User: The target is a bacterial MerR HTH family regulatory protein: MSTMQTELIIVSEYCQKCHIEPSFIEMLEEGGLINVRTEAGKHYLLVSELPNVERYSRMYYDLSINMEGIDAIHHMLERMDDMRREITSLRKQLLLFREREIEEADW

The starting binder is a nanobody: DVQLVESGGGLVQPGGSLRLSCAASESIASLGTLAWYRQGPGEQRELVAVINPRDVAFYADSVKGRFTISRDNAKNMVYLLMSNLRPEDTAVYYCNRLNSGPWGQGTQVTVSS

Structure prediction before any mutation:
Amino acid sequence: MSTMQTELIIVSEYCQKCHIEPSFIEMLEEGGLINVRTEAGKHYLLVSELPNVERYSRMYYDLSINMEGIDAIHHMLERMDDMRREITSLRKQLLLFREREIEEADW
Amino acid sequence: DVQLVESGGGLVQPGGSLRLSCAASESIASLGTLAWYRQGPGEQRELVAVINPRDVAFYADSVKGRFTISRDNAKNMVYLLMSNLRPEDTAVYYCNRLNSGPWGQGTQVTVSS
């Protein structure tokens, strides 16, 4: 019911309005950090990618983190997500174990 | 999570103007890109406008030049100023974060002579 049609922004327009170098968008795409659609010889950003582009641009332009650093941070964030999921799984297992102990103690 | 409450809708004549408001339960400065969507009768919900944290706005082609999205971080508000309204702008308008649910109740805009 809340199906959204994907909306597009021309990369050159985005770069002009946000004061971002087009080469930065190219580097993000080459590094696999964002997806860029090409239609009829023009390059488009998916509106859904804007939060990621905003984050990477702050790292690059505001914090002076180069592309290698942005890629390393991305990799570290993925590892943190993996650890967080493992913690959640272990907590669920601990709760199940504790529930079993309570049931056994009630006899 | 964050509650966004839309208001300001109503009945207007073609060519008229209306300003929609969106009040946030938390500071909008921390919410990233904010958006207005709309859903007409029997239609899918569509994106109308977005505004990023640096106040740069982008618009759907159907409303470009007629609508203006803005944000006021001090008042914790997002606005949509609609000008030169047309019958096809009739819809329930929703304010939300990009790529987020759930949706609020929205505010009805009806453009009719």

Where do they meet?

Reply: On a mostly helical surface of the target. Numbering is sequential along each chain and follows no antibody scheme. In the binder's CDR2, V56 and F58 cover a patch formed by target I9, Y14, K17 and C18. In CDR3, L98 and N99 lie against target V47, S48, L50 and P51. CDR1 reaches target E54 through T33, and framework L47 rests on target E7 and V47. Every structure here, and every gain, loss or tie in binding, is a computed estimate rather than a measurement.

User: Take that design as the baseline. Binder N52 grazes target C18 and E54, while F58 sits on target I9, Y14, K17 and C18. After N52I+F58L, how well is it predicted to bind?

Reply: Probably far less well, so the baseline stays. No reliable pose emerges, leaving no new contacts to interpret. Leucine may cover the patch less fully than an aromatic ring, but either change could be responsible.

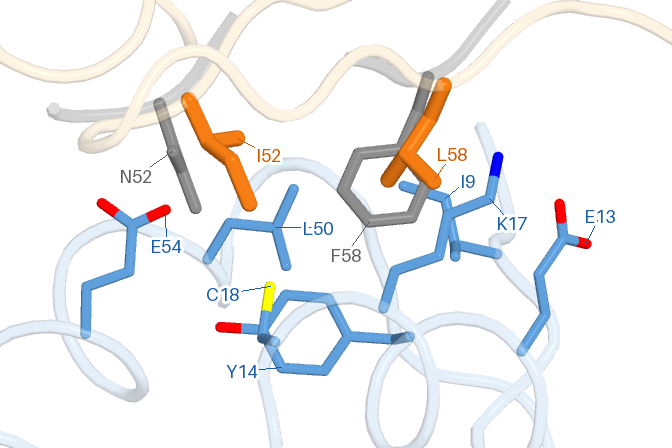
F58L+N52I near target I9, Y14, K17 and E54, with old side chains gray, new ones orange and target residues blue. Dashes in these pictures mark polar contacts in a single prediction; the text follows the consensus of the predictions, so the two can differ.

User: Binder V56 shares target K17 and C18 with F58. L98 touches target V47, L50 and P51, and N99 hydrogen-bonds to the backbone of target S48. Is V56Y+F58N+L98I+N99T expected to keep, gain or lose binding?

Reply: It is likely to lose a great deal, and is dropped. The binder docks differently: Y56 spreads over target I9, E13, Y14 and K17, while N58 touches target I9 and hydrogen-bonds to target L8's backbone. I98 meets target V47, S48 and P51, and T99 only the last. The tyrosine seems to take over the old ring's site without rescuing the combination.

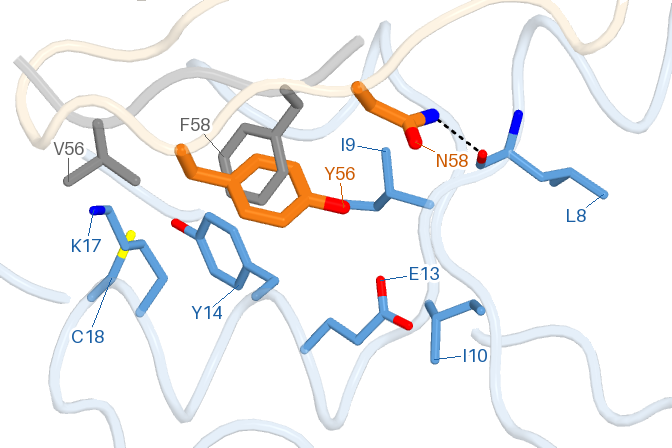
F58N+V56Y beside target L8, I9, E13, Y14 and K17.

User: Binder P53 only brushes target E54, and L98 lies against target V47, L50 and P51. Is predicted binding gained or reduced with P53N+L98W?

Reply: Greatly reduced, so neither change is kept. The design has no dependable pose. Tryptophan may be too bulky here, or losing proline may loosen CDR2.

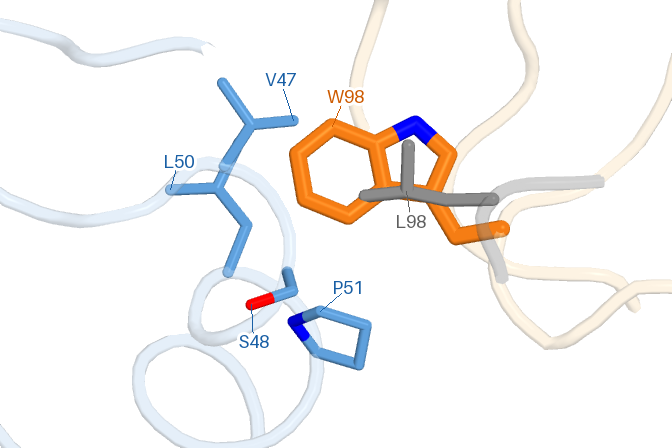
L98W laid onto the baseline pose, with target V47, S48, L50 and P51.

User: Binder T33 hydrogen-bonds to target E54, and N52 makes only glancing contact with target C18 and E54. Explain briefly how T33V+N52M changes modelled binding.

Reply: It boosts it, and this design becomes the baseline. V33 rests on target L50 and P51, while M52 reaches target Y14, L50 and E54. Two polar side chains become nonpolar beside a hydrophobic patch, and burying it plausibly outweighs the lost hydrogen bond. The credit belongs to the pair.

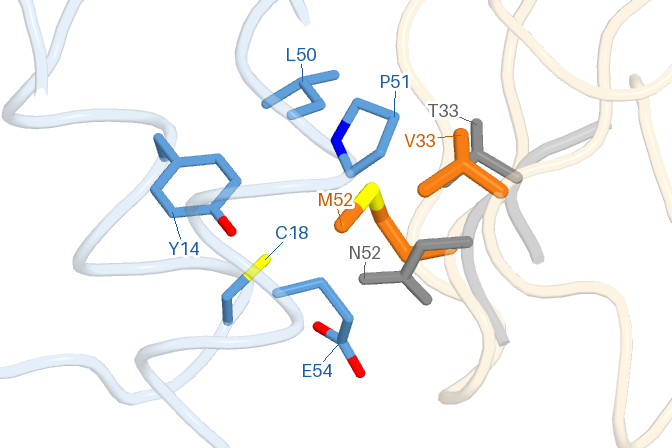
N52M+T33V among target Y14, L50, P51 and E54.

User: In CDR2, D55 has no lasting target contact and A57 skims target K17. After D55G+A57G, how well should the binder bind?

Reply: Better, according to the prediction, and both glycines join the baseline. G55 still has no stable partner, but the G57 backbone hydrogen-bonds to target S2, which binder F58 now also touches. Glycine may let the loop turn more easily, and removing an aspartate may help near an acidic target.

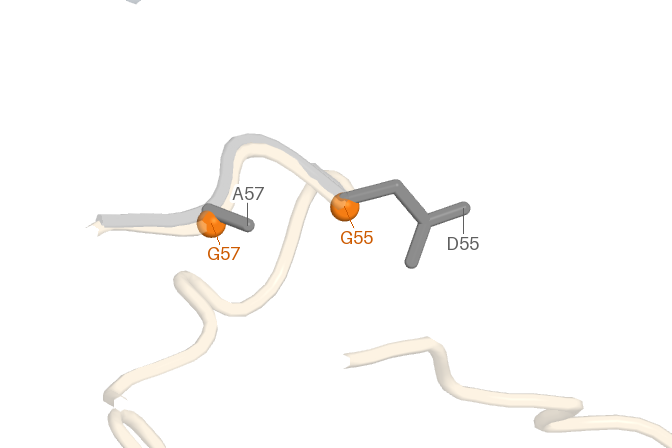
A57G+D55G in the binder, with no target residue close enough to draw.

User: Binder V33 and M52 together cover target Y14, L50, P51 and E54. V56 touches target K17 and C18, and G57 bonds to target S2. Would V33F+M52N+V56I+G57A keep, gain or lose binding?

Reply: It is predicted to lose binding, so the baseline holds. In a shifted pose, F33 adds target E54, I56 keeps valine's partners, and the A57 backbone bonds to target K17. Binder N52 hardly reaches the target, suggesting that a larger residue at 33 does not replace methionine's packing.

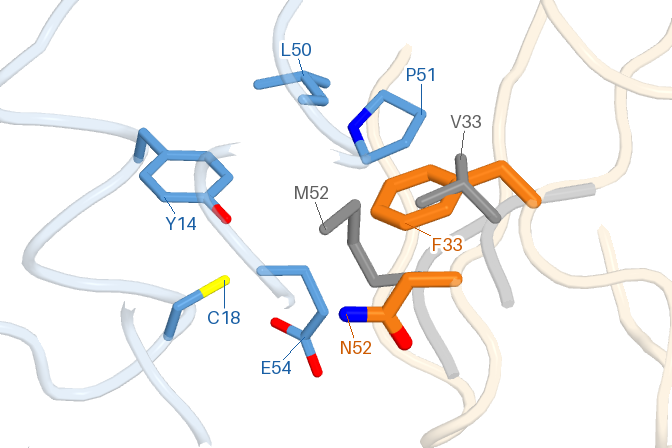
V33F+M52N near target Y14, L50, P51 and E54.

User: Consider V33F+L34I+M52S+V56F. Binder L34 has no steady contact, V33 and M52 share target L50, and V56 meets target K17 and C18. Is computed binding gained or reduced?

Reply: Reduced, and the design is set aside. The pose moves, with F33 on target L50, P51 and E54 and F56 on target K17 and C18. Neither I34 nor S52 holds a contact. Again a short polar residue at 52 accompanies a loss, though both such designs also carry F33, which could contribute.

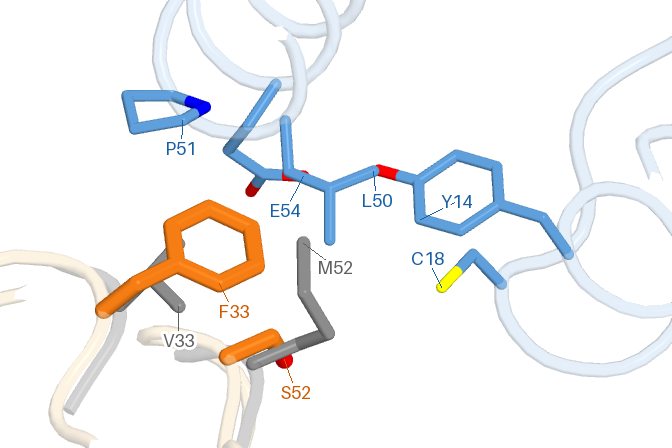
V33F+M52S with target Y14, L50, P51 and E54.

User: Binder R54 leans on target R58 despite their like charges, and the G57 backbone bonds to target S2. What does R54S+G57F do to predicted binding?

Reply: It erodes it, leaving the baseline in place. S54 has no stable contact, and the F57 backbone bonds to target K17. As the binder shifts, V33 and M52 both leave target L50. The lost packing may cost more than relieving the repulsion saves.

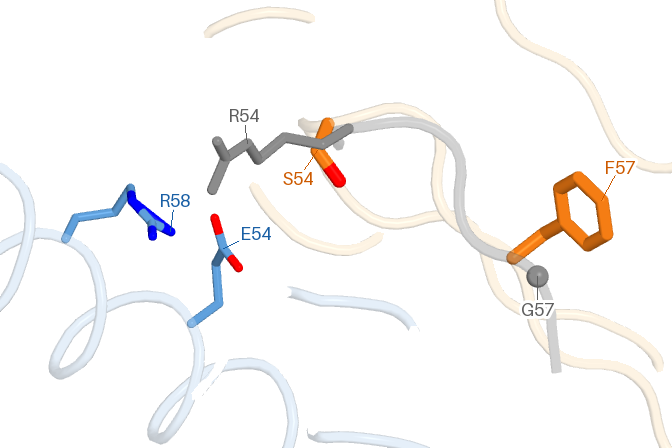
G57F+R54S with target E54 and R58.

User: In CDR1, I28 and L34 lack steady target contacts. L98 touches target V47, L50 and P51, and N99 bonds to target S48's backbone. After I28S+L34V+L98I+N99D, how well is the design expected to bind?

Reply: Probably better, and all four changes enter the baseline. I98 sits on target V47, S48 and P51, and D99 on target P51. The pose adjusts, so binder L47 gains target E7, V50 gains target L50, and F58 gains target E13, while contacts with target S2 and M4 disappear. The benefit may come from this reseating, but no single change is isolated.

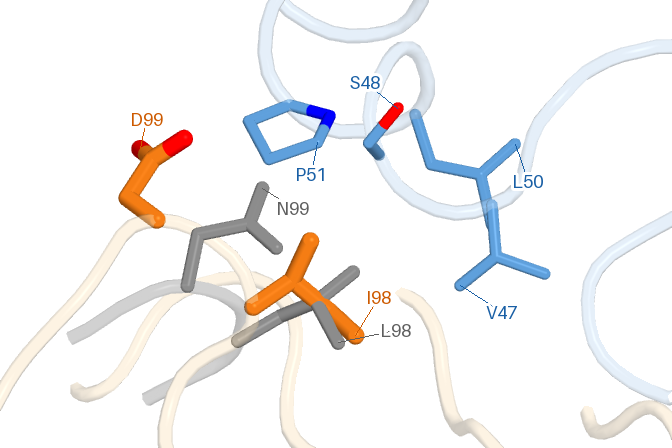
L98I+N99D against target V47, S48, L50 and P51.

User: Binder P53 now rests on target E54, and V56 on target K17 and C18. Is P53L+V56P expected to keep, gain or lose binding?

Reply: It is likely to lose binding, and is not carried forward. P56 retains valine's partners, the L53 backbone bonds to target E54, and binder R54 gains a salt bridge to target D62. These contacts do not explain the loss; relocating a proline may strain the loop.

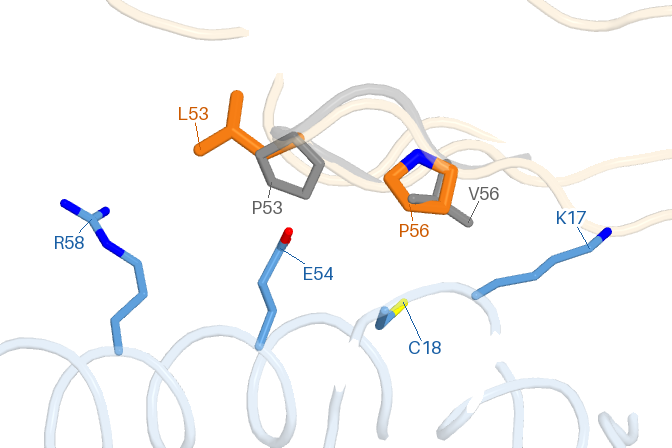
V56P+P53L near target K17, C18, E54 and R58.

User: Binder F58 spans target I9, E13, Y14, K17 and C18, with V56 sharing the last two. Is modelled binding gained or reduced with V56L+F58L?

Reply: Sharply reduced, so the baseline stands. The pose shifts and L56 keeps both partners, but L58 reaches only target I9 and K17. Binder V50 also loses target L50. Leucine is hydrophobic, yet apparently lacks the broad, flat face this patch favors.

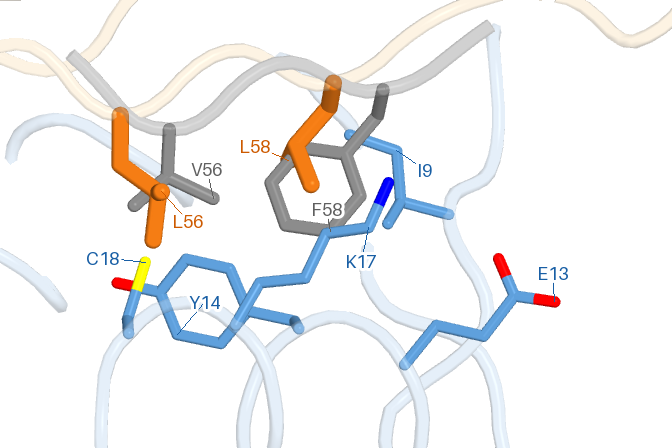
F58L+V56L against target I9, E13, Y14, K17 and C18.

User: With binder F58 on that same patch and D99 on target P51, explain how F58L+D99T changes predicted binding.

Reply: It erodes it severely, and both changes are discarded. T99 still touches target P51, while L58 again misses target E13, Y14 and C18. Binder L47 loses target E7, and a new salt bridge from binder K64 to target E13 does not compensate. The recurring pattern points to the missing ring.

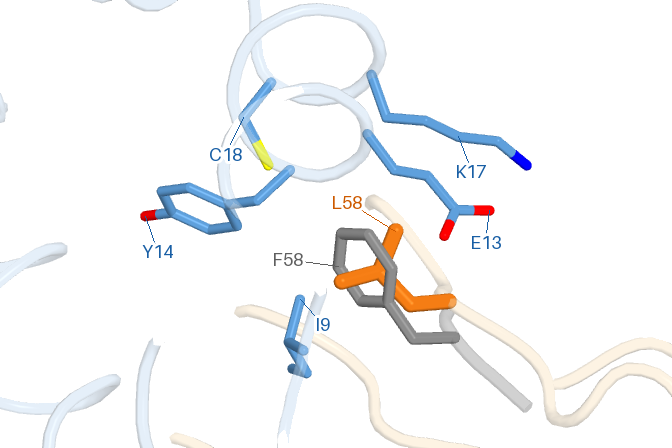
F58L beside target I9, E13, Y14, K17 and C18.

User: Binder R54 touches target R58, V56 and F58 cover the patch around target K17, and D99 meets target P51. After R54I+V56Y+F58K+D99Y, how well does the design bind?

Reply: Far less well, by prediction, so nothing is retained. No trustworthy pose is found. Lysine at 58 would replace the ring with a positive charge near target K17, a plausible problem, though the other changes may matter too.

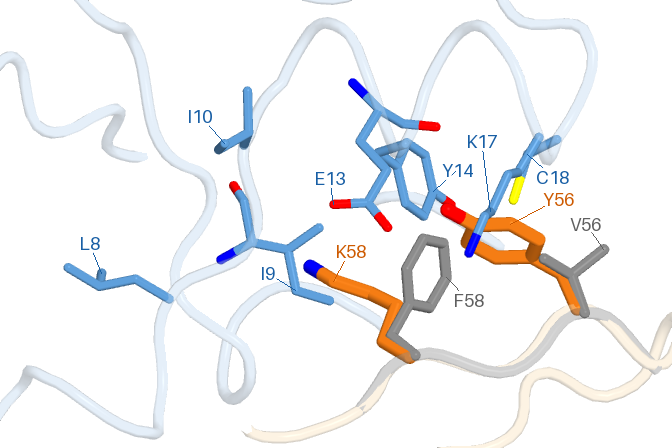
F58K+V56Y overlaid on the baseline pose, near target I9, E13, Y14 and K17.

User: Binder V56 lies on target K17 and C18, and G57 just grazes that lysine. Is V56R+G57R expected to keep, gain or lose binding?

Reply: A large loss is likely, and the baseline is unchanged. The binder cannot be placed with confidence. Two long, positive side chains might crowd the loop and repel target K17, even with binder F58 intact.

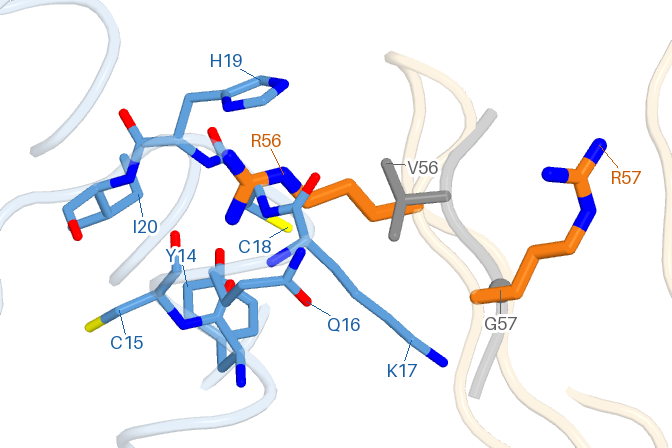
V56R+G57R laid onto the baseline pose, beside target Y14, K17, C18 and H19.

User: Binder V50 touches target L50, and R54 sits against target R58. Is computed binding gained or reduced with V50M+R54Y?

Reply: Greatly reduced, so neither is adopted. M50 reaches target I9, V47 and L50, and Y54 stays against target R58, but binder V33 loses target L50. Methionine may disturb its neighbors' packing, although the contacts do not account for so large a drop.

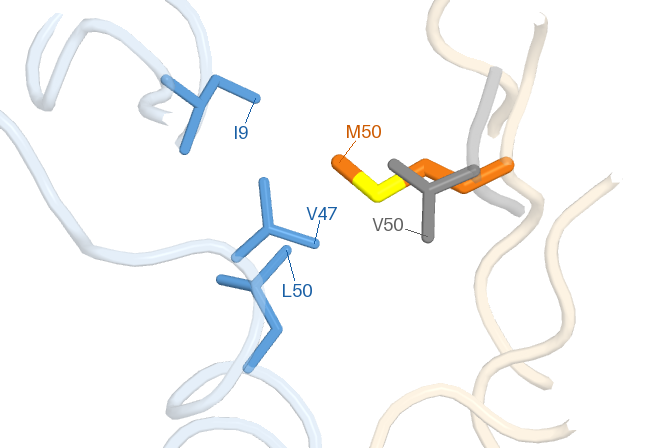
V50M among target I9, V47 and L50.

User: Binder V56 and F58 both contact target K17 and C18, and the ring also covers target I9, E13 and Y14. How does V56E+F58E change expected binding?

Reply: It erodes it badly, and the baseline remains. No convincing pose results. Although target K17 is positive, glutamates would strip away nonpolar cover and bring negative charge near target E13, which probably outweighs any attraction.

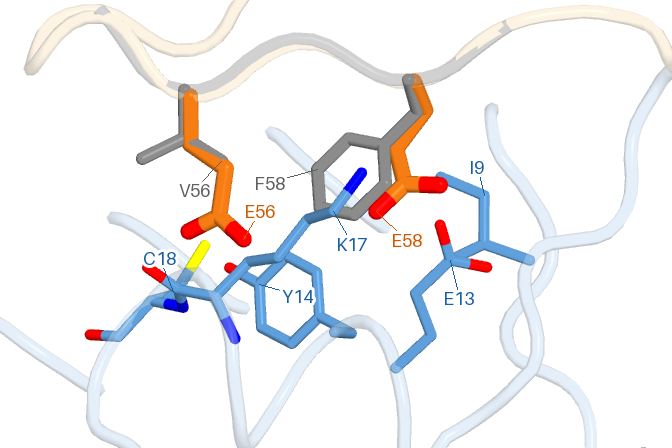
F58E+V56E overlaid on the baseline pose, with target I9, E13, Y14, K17 and C18.

User: Binder I98 touches target V47, S48 and P51, and D99 touches target P51. After I98L+D99N, how well is the binder predicted to bind?

Reply: Probably about as well as before, so the baseline keeps I98 and D99. L98 meets target V47 and P51, and N99 meets target P51. Since restoring the starting pair matters little, the earlier gain may owe more to I28S+L34V, perhaps through the shape of CDR1.

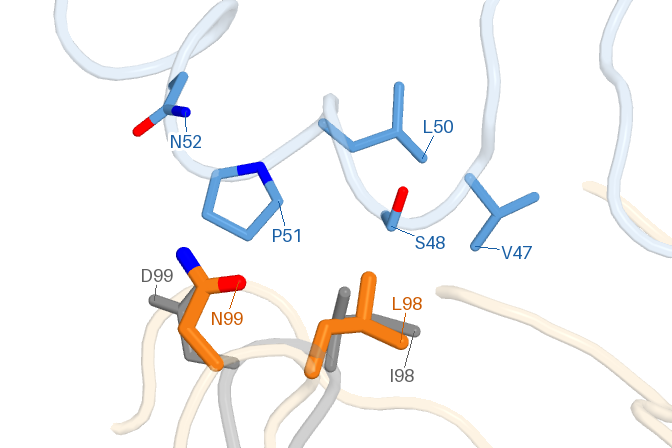
I98L+D99N near target V47, S48, L50 and P51.

User: Which design is best overall?

Reply: The one carrying I28S+T33V+L34V+N52M+D55G+A57G+L98I+N99D. It is predicted to bind far better than the start, with a confidently modelled interface.

Its sequence is: DVQLVESGGGLVQPGGSLRLSCAASESSASLGVVAWYRQGPGEQRELVAVIMPRGVGFYADSVKGRFTISRDNAKNMVYLLMSNLRPEDTAVYYCNRIDSGPWGQGTQVTVSS

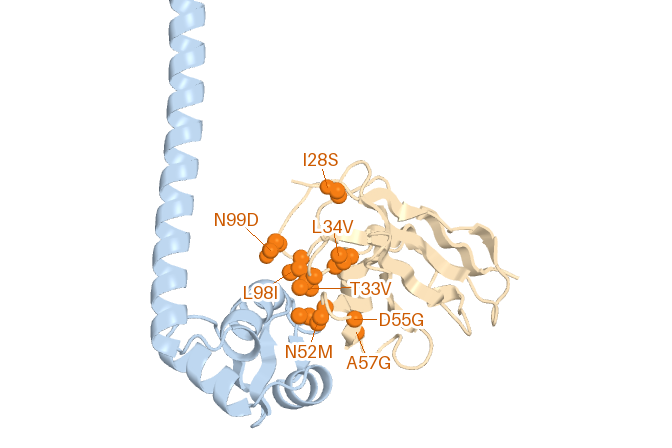
The whole final complex, with the target pale blue, the binder pale orange and side chains that differ from the start as orange spheres.

User: What does this target want from a binder?

Reply: The predictions favor closely fitted nonpolar packing, led by CDR2. They favor phenylalanine at binder 58, across target I9, E13, Y14, K17 and C18. Every design replacing it fares far worse, though each carries other changes too. Valine at 33 with methionine at 52 suits the patch around target L50, supported by compact V50, while V56 covers target K17 and C18.

Either isoleucine or leucine serves at binder 98 against target V47 and P51, paired with aspartate or asparagine respectively at 99. Framework L47 extends the interface to target T6, E7 and V47. Glycines at 55 and 57, P53, and S28 with V34 may help by shaping the loops.

The predictions disfavor combinations that put charges at binder 56 to 58, short polar residues at 52, or extra bulk at 33, 50 or 98. No design replacing binder R54 improves, despite its closeness to target R58. Added hydrogen bonds and salt bridges do not appear to make up for disturbed packing.